Biochemist: The target is the ATP-dependent Clp protease adapter protein ClpS from Shinella.

Target sequence: MSNGDTTLTPKTSTKPKLERPKLYKVLLVNDDYTPREFVVLVLKAVFRMAEETSYRVMMTAHKMGTCVVVICARDIAETKAKEATDLAKEAGYPLLFQTEPEE

Starting nanobody sequence: ELQLVESGGGLVQAGGSLTVSCAASGFSLIFFVMGWSRQAPGKERELVAYIAFFDPTYYEDTVKGRFTISRDNAKNTLYLQMNSLKPEDTAMYYCARSTGAEMRWEYWGQGTQVTVSG

Folding the sequences together gives this model.
Amino acid sequence: MSNGDTTLTPKTSTKPKLERPKLYKVLLVNDDYTPREFVVLVLKAVFRMAEETSYRVMMTAHKMGTCVVVICARDIAETKAKEATDLAKEAGYPLLFQTEPEE
Amino acid sequence: ELQLVESGGGLVQAGGSLTVSCAASGFSLIFFVMGWSRQAPGKERELVAYIAFFDPTYYEDTVKGRFTISRDNAKNTLYLQMNSLKPEDTAMYYCARSTGAEMRWEYWGQGTQVTVSG
């Protein structure tokens, strides 16, 4: 019995994967000092979030410590996170938005 | 540059009504507690009314029921509607911004004069 047929290698696909920019999450970080109403206002104004969704994101951050606000390109994520955090600082609150890579 | 510009003052007879306005520039007033103060001749400046996030309001006892504070977020403008005006309401009226945490009031305008004759 010839064993030669079992030595055939499958054709290799060499097409590269689609390249796209890495995405970043913007995270709302819970704190015990910022009023809930202010958090909702920032989510609506800076992230263009609808009111019902803003409330759910705020409550999730309250319960879980953080909540994802948006996933987008790095430069947009960093700009929006800084904008929202700086607005809170100007208003006298410790509210924080952070960025991290999406896996 | 941050600015608050008051307008709409004038001379009005006792019992009359007047609305004063405050245009804010350099910041969005929706993120701040906004208020009106007044200073009558020879008296200290006193807080008259303020409006907080999502529009809870406060009024000094002598104006409660007669004055209404409001804002138009699209125009970035604060209002004080004054009804049933009395001569003791005669004062320079100033718009103010406060931080939400400490309620520290800042005044950046020249004010608008309201004079109630009567």

Structural biologist: Every structure and outcome here is a computed prediction, not a measurement.

Biochemist: The first trial is F31M. In the binder's CDR1, F31 rests against target F38, L41, V42, A45 and L87. Does this mutation cost us any binding?

Structural biologist: Yes, predicted binding falls, and no reliable pose emerges. Flexible methionine probably fills this hydrophobic patch less well than a rigid ring.

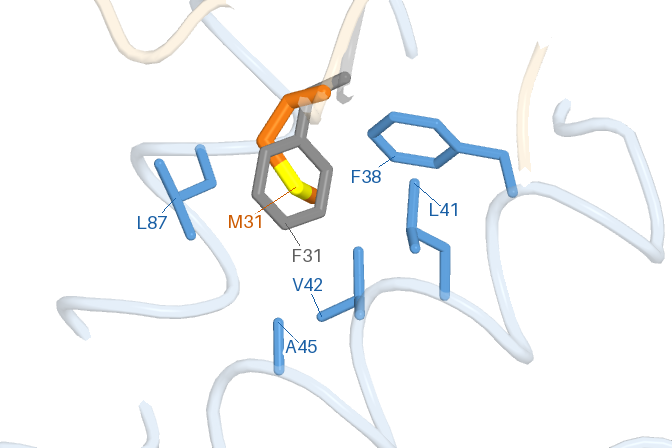
F31M, with the old side chain gray, the new one orange, and target F38, L41, V42, A45 and L87 blue. Throughout, dashed lines are the polar contacts of just the one model drawn; the text counts only contacts that most of the models share.

Biochemist: Its neighbour I30 touches target L41. Can I30R be regarded as beneficial?

Structural biologist: No, it is predicted to be detrimental. The binder's placement becomes uncertain, but charged arginine is plausibly a poor partner for leucine.

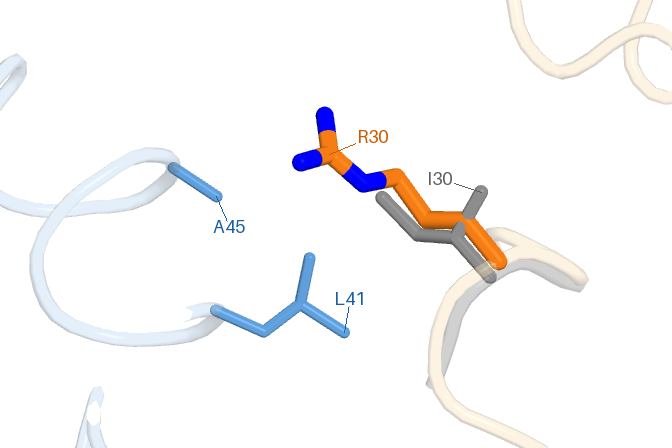
I30R laid onto the earlier pose, beside target L41 and A45.

Biochemist: F31G removes the ring from the patch around target F38 and L87. Is that worth pursuing?

Structural biologist: No, it is expected to bind worse. There is no dependable complex to inspect, though glycine presumably leaves the patch uncovered.

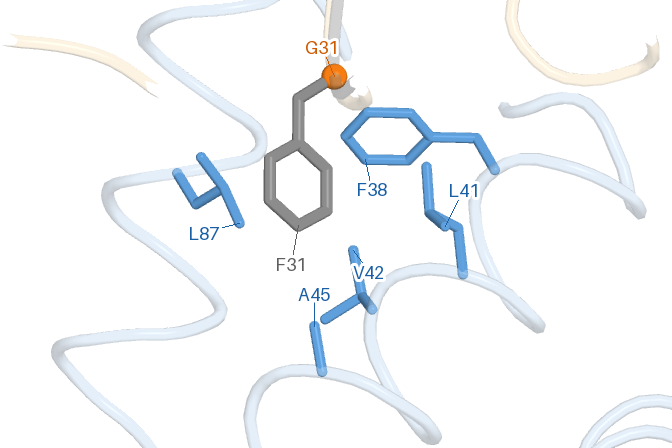
F31G laid onto the earlier pose, with target F38, L41, V42, A45 and L87.

Biochemist: P56, in CDR2, has no consistent target contact. Should I worry that P56R might wreck binding?

Structural biologist: No, the prediction is that it enhances it. R56 forms a salt bridge with target E37, so the gain could come from that pairing, from relieving proline's backbone constraint, or both. This variant becomes the template, the best design so far, on which further mutations are made.

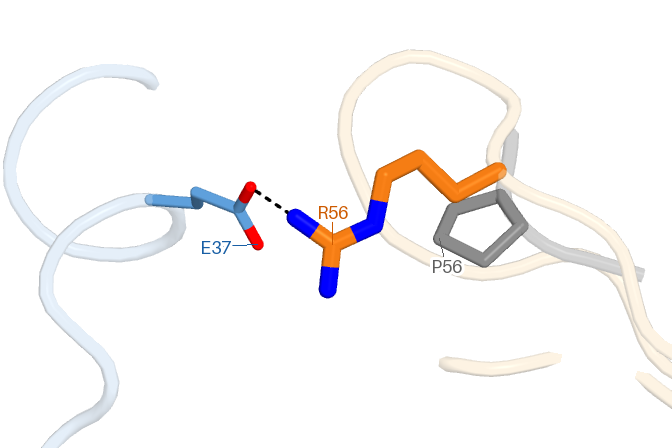
P56R with target E37.

Biochemist: R97, in CDR3, makes a salt bridge with target E90. R97N: good idea or bad idea?

Structural biologist: Bad idea; modelled binding drops. N97 keeps no lasting contact with the target, probably because it is too short and lacks the charge to pair with E90.

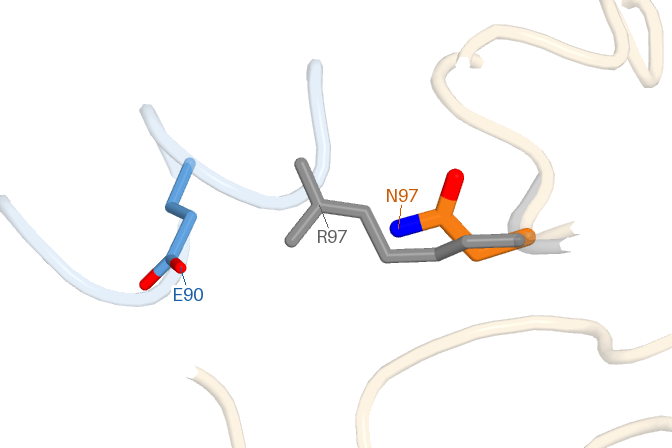
R97N with target E90.

Biochemist: In the template, F31 lies against target F38, L41, A45 and L87. Does F31V cost us anything?

Structural biologist: Yes, the predicted loss is large, with no trustworthy pose. Being hydrophobic seems insufficient here: short, branched valine probably cannot span the surface that the ring covers.

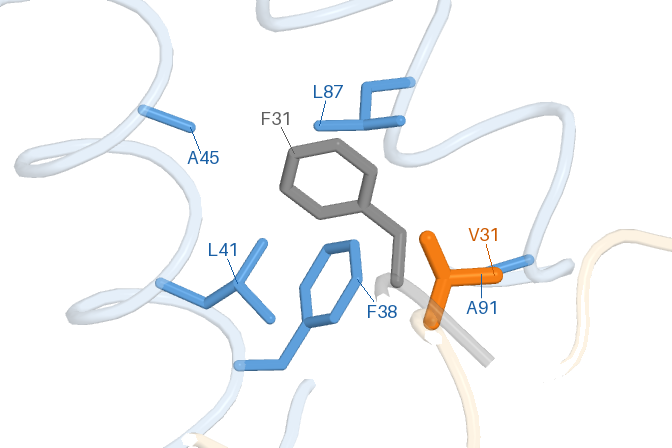
F31V with target F38, L41, A45, L87 and A91.

Biochemist: F54, in CDR2, contacts target E37, V40, L41 and Y55. Would F54M count as beneficial?

Structural biologist: No, it is inconsequential in the prediction. M54 retains only E37 and V40, suggesting that the ring's other contacts add little. The template keeps F54.

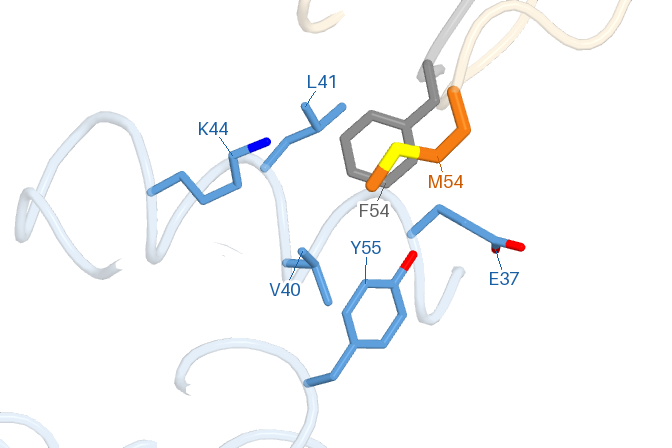
F54M with target E37, V40, L41, K44 and Y55.

Biochemist: T99, in CDR3, only grazes target E90, A91 and G92. Is T99R worth pursuing?

Structural biologist: Yes, it is predicted to bind far better. R99 hydrogen-bonds to the backbone of target K89 and E90 and lies against G92. A target helix ends here, and its exposed carbonyl oxygens likely suit a long, positively charged hydrogen-bond donor. The template is now P56R+T99R.

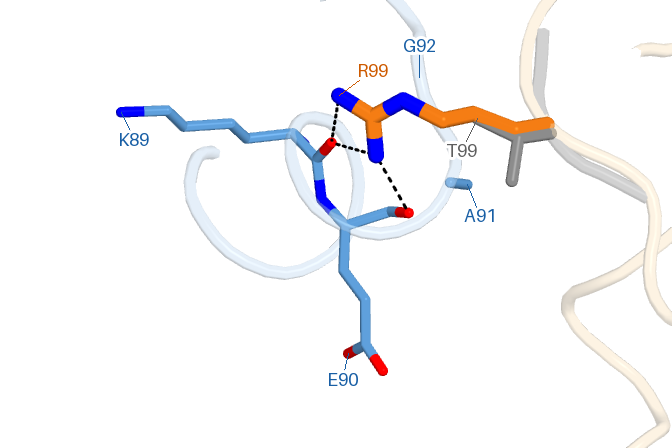
T99R with target K89, E90, A91 and G92.

Biochemist: Binder G100 shares a backbone-to-backbone hydrogen bond with target A91. I'm worried G100H might spoil binding. Should I be?

Structural biologist: Yes, binding is predicted to worsen greatly, and the binder finds no convincing placement. A side chain may obstruct the close approach of the two backbones.

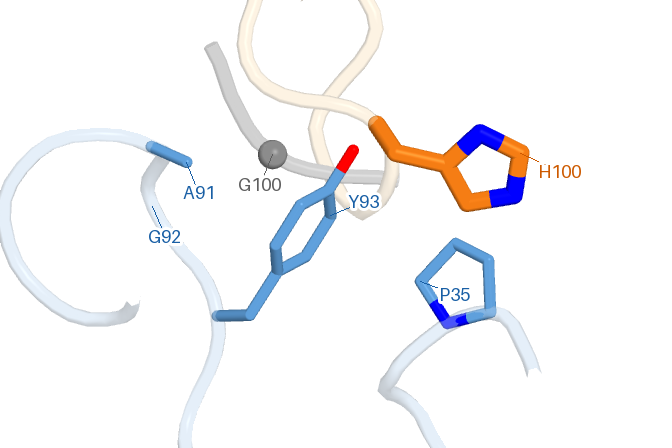
G100H laid onto the earlier pose, with target P35, A91, G92 and Y93.

Biochemist: Binder R56 has its salt bridge to target E37. Is R56K a good idea or a bad one?

Structural biologist: Neither, really. Computed binding holds steady, although K56 makes no persistent target contact. The bridge therefore looks dispensable, at least with R99 present. The template keeps R56.

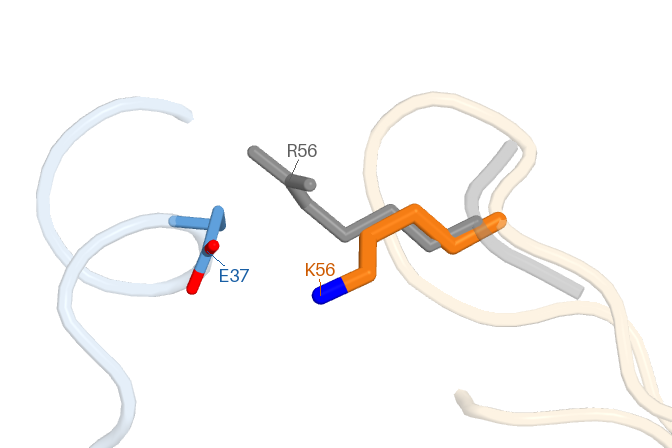
R56K with target E37.

Biochemist: R56H replaces the same partner of target E37. Does it cost us any binding?

Structural biologist: No cost; predicted binding holds, with H56 just brushing E37. Since arginine, lysine and histidine fare alike, the earlier gain may owe more to losing proline than to adding charge. The template is unchanged.

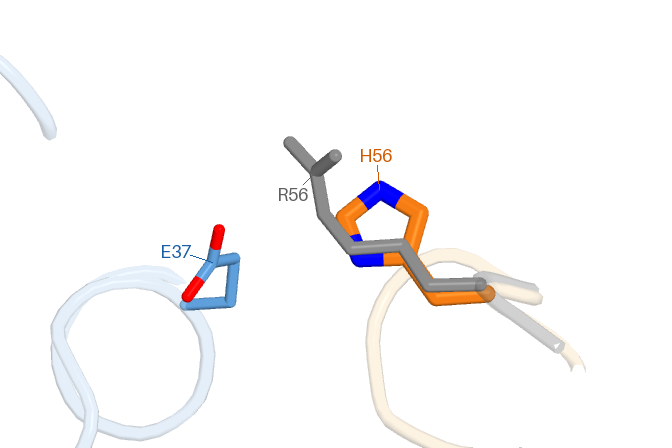
R56H with target E37.

Biochemist: G100P changes the glycine that bonds to the backbone of target A91. Can it be regarded as beneficial?

Structural biologist: No, it is predicted to be severely detrimental. P100 presses against target A91 and Y93 but loses the hydrogen bond, and binder A101 bonds to A91's backbone instead. Binder F31 gains contact with target F38 and V42, while binder F53 loses target P35. Proline has a constrained backbone and no amide hydrogen, so it probably forces a rearrangement that the new contacts cannot repay.

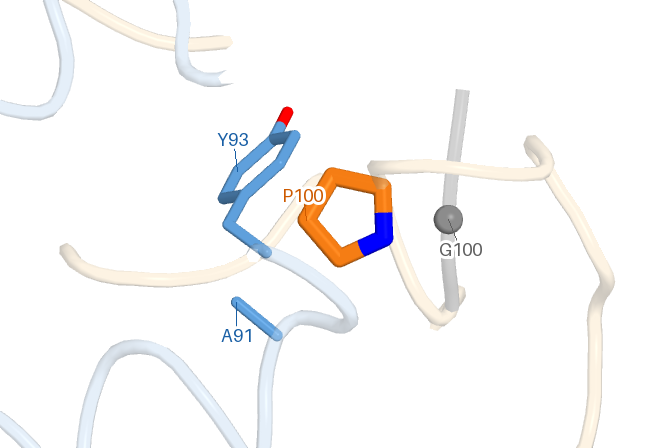
G100P with the old binder laid onto the new pose, beside target A91 and Y93.

Biochemist: Binder R97 both lies against target E90 and forms a salt bridge with it. Is R97K worth pursuing?

Structural biologist: No, it is expected to bind worse. K97 hardly reaches E90, although binder F31 picks up target F38. Charge alone seems insufficient; arginine's reach and forked guanidinium group probably matter.

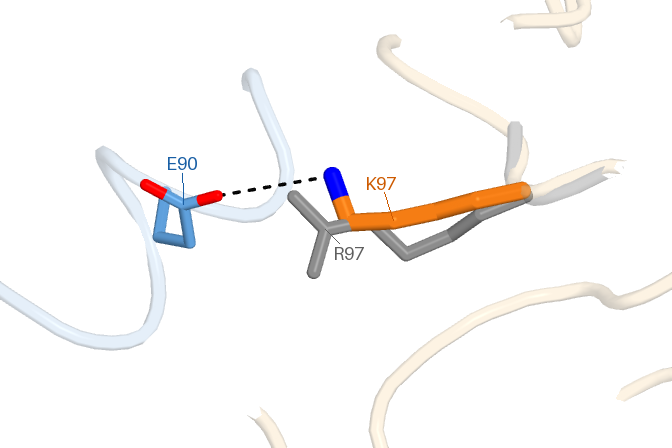
R97K with target E90.

Biochemist: The template's F31 now touches target L41, A45 and L87. Should I be concerned about F31Y?

Structural biologist: Yes, binding is predicted to worsen. Y31 keeps those partners, but binder I30 loses target L41. The added hydroxyl may sit poorly in this nonpolar patch and nudge CDR1 aside.

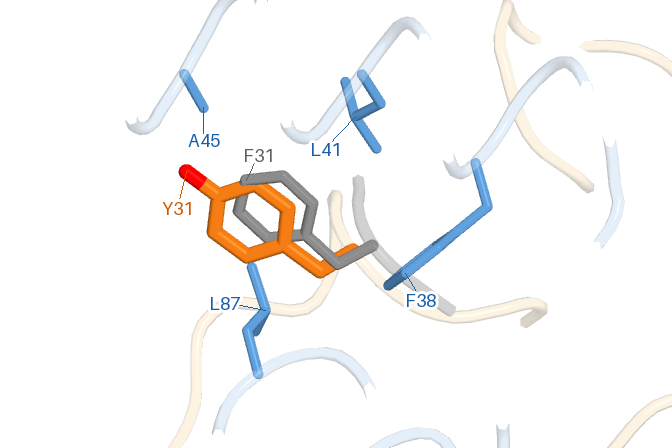
F31Y with target F38, L41, A45 and L87.

Biochemist: F32, also in CDR1, sits against target E90 and A91. F32W: good idea or bad idea?

Structural biologist: Bad idea; computed binding drops sharply. No clear pose is available to explain it, but the larger indole may not fit against the end of the helix.

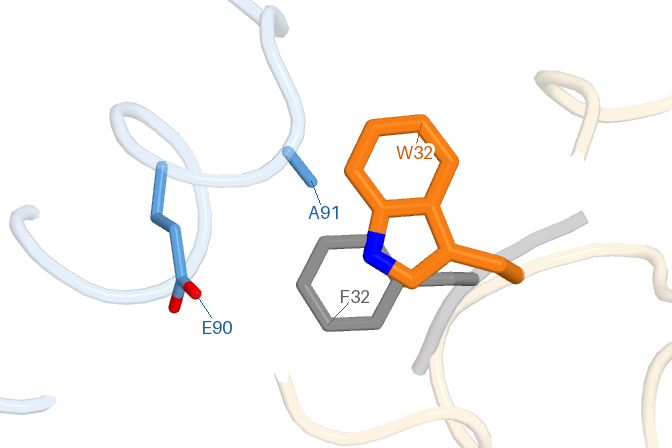
F32W with target E90 and A91.

Biochemist: L29, in the same loop, makes no regular contact with the target. Does L29I cost us anything?

Structural biologist: No, modelled binding holds. I29 doesn't engage the target either, which likely explains the tolerance. The template retains L29.

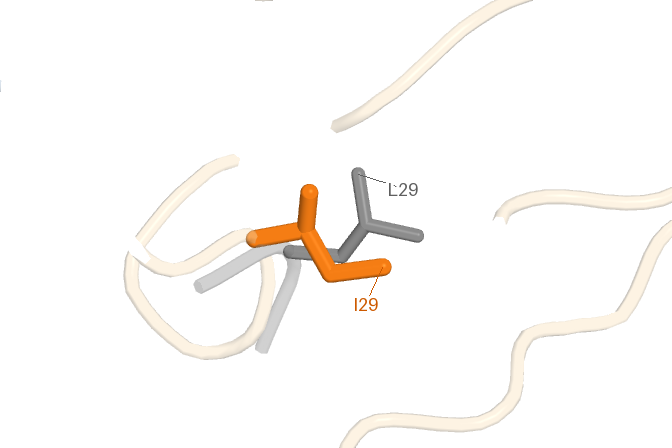
L29I, with no target residue close enough to be drawn.

Biochemist: G100L puts leucine where glycine hydrogen-bonds to target A91. Is that beneficial for engaging the target?

Structural biologist: No, the prediction is strongly detrimental, with no credible pose. Histidine, proline and leucine all fare badly here, suggesting that this position needs glycine's small size or backbone freedom.

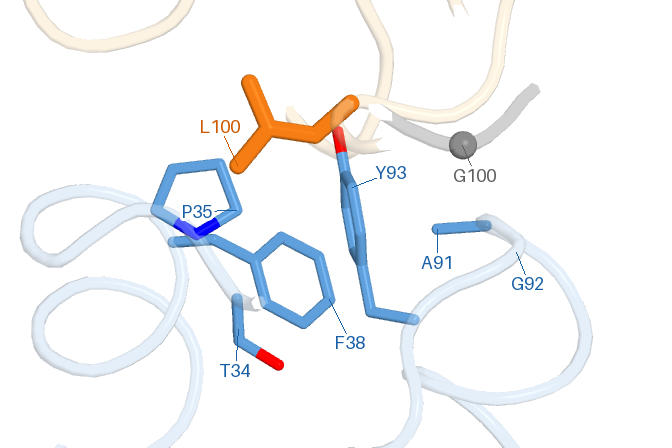
G100L laid onto the earlier pose, with target T34, P35, F38, A91, G92 and Y93.

Biochemist: Which design ranks best overall?

Structural biologist: P56R+T99R. It is predicted to bind far better than the starting nanobody, with moderate confidence in the modelled interface.

Its sequence is: ELQLVESGGGLVQAGGSLTVSCAASGFSLIFFVMGWSRQAPGKERELVAYIAFFDRTYYEDTVKGRFTISRDNAKNTLYLQMNSLKPEDTAMYYCARSRGAEMRWEYWGQGTQVTVSG

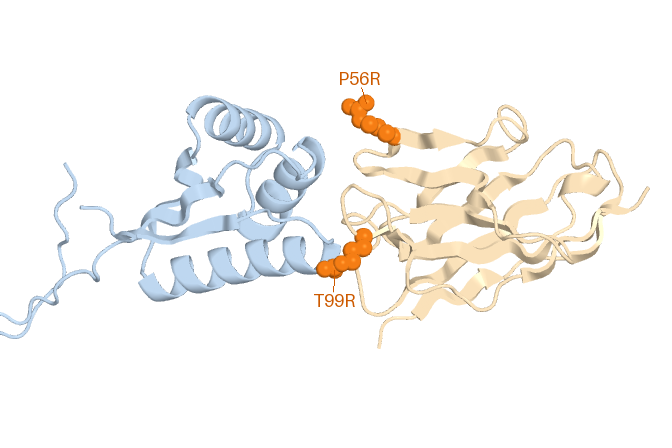
The whole final complex, with the target pale blue, the binder pale orange, and the side chains from P56R+T99R as orange spheres.

Biochemist: So what does this target want from a binder?

Structural biologist: The predictions favor closely fitting hydrophobic side chains in CDR1: I30 against target L41, F31 across target L41, A45 and L87, and F32 against target E90 and A91. Phenylalanine outranks the smaller, more flexible and more polar alternatives tried at 31. Arginine at 30 and tryptophan at 32 are also disfavored.

In CDR3, they favor polar interactions around the end of the target helix: R97 pairing with target E90, R99 donating hydrogen bonds to the backbone of target K89 and E90, and G100 bonding to the backbone of target A91. They argue against shortening the side chain at 97, even with the charge preserved, and strongly against replacing the glycine.

CDR2 looks more forgiving where it is varied. Phenylalanine or methionine at 54 covers target E37 and V40, and position 56 accepts arginine, lysine or histidine, while proline ranks below arginine. Binder F53 contacts target P35, E37, F38 and Y93, but no trial changes it, so its contribution remains untested.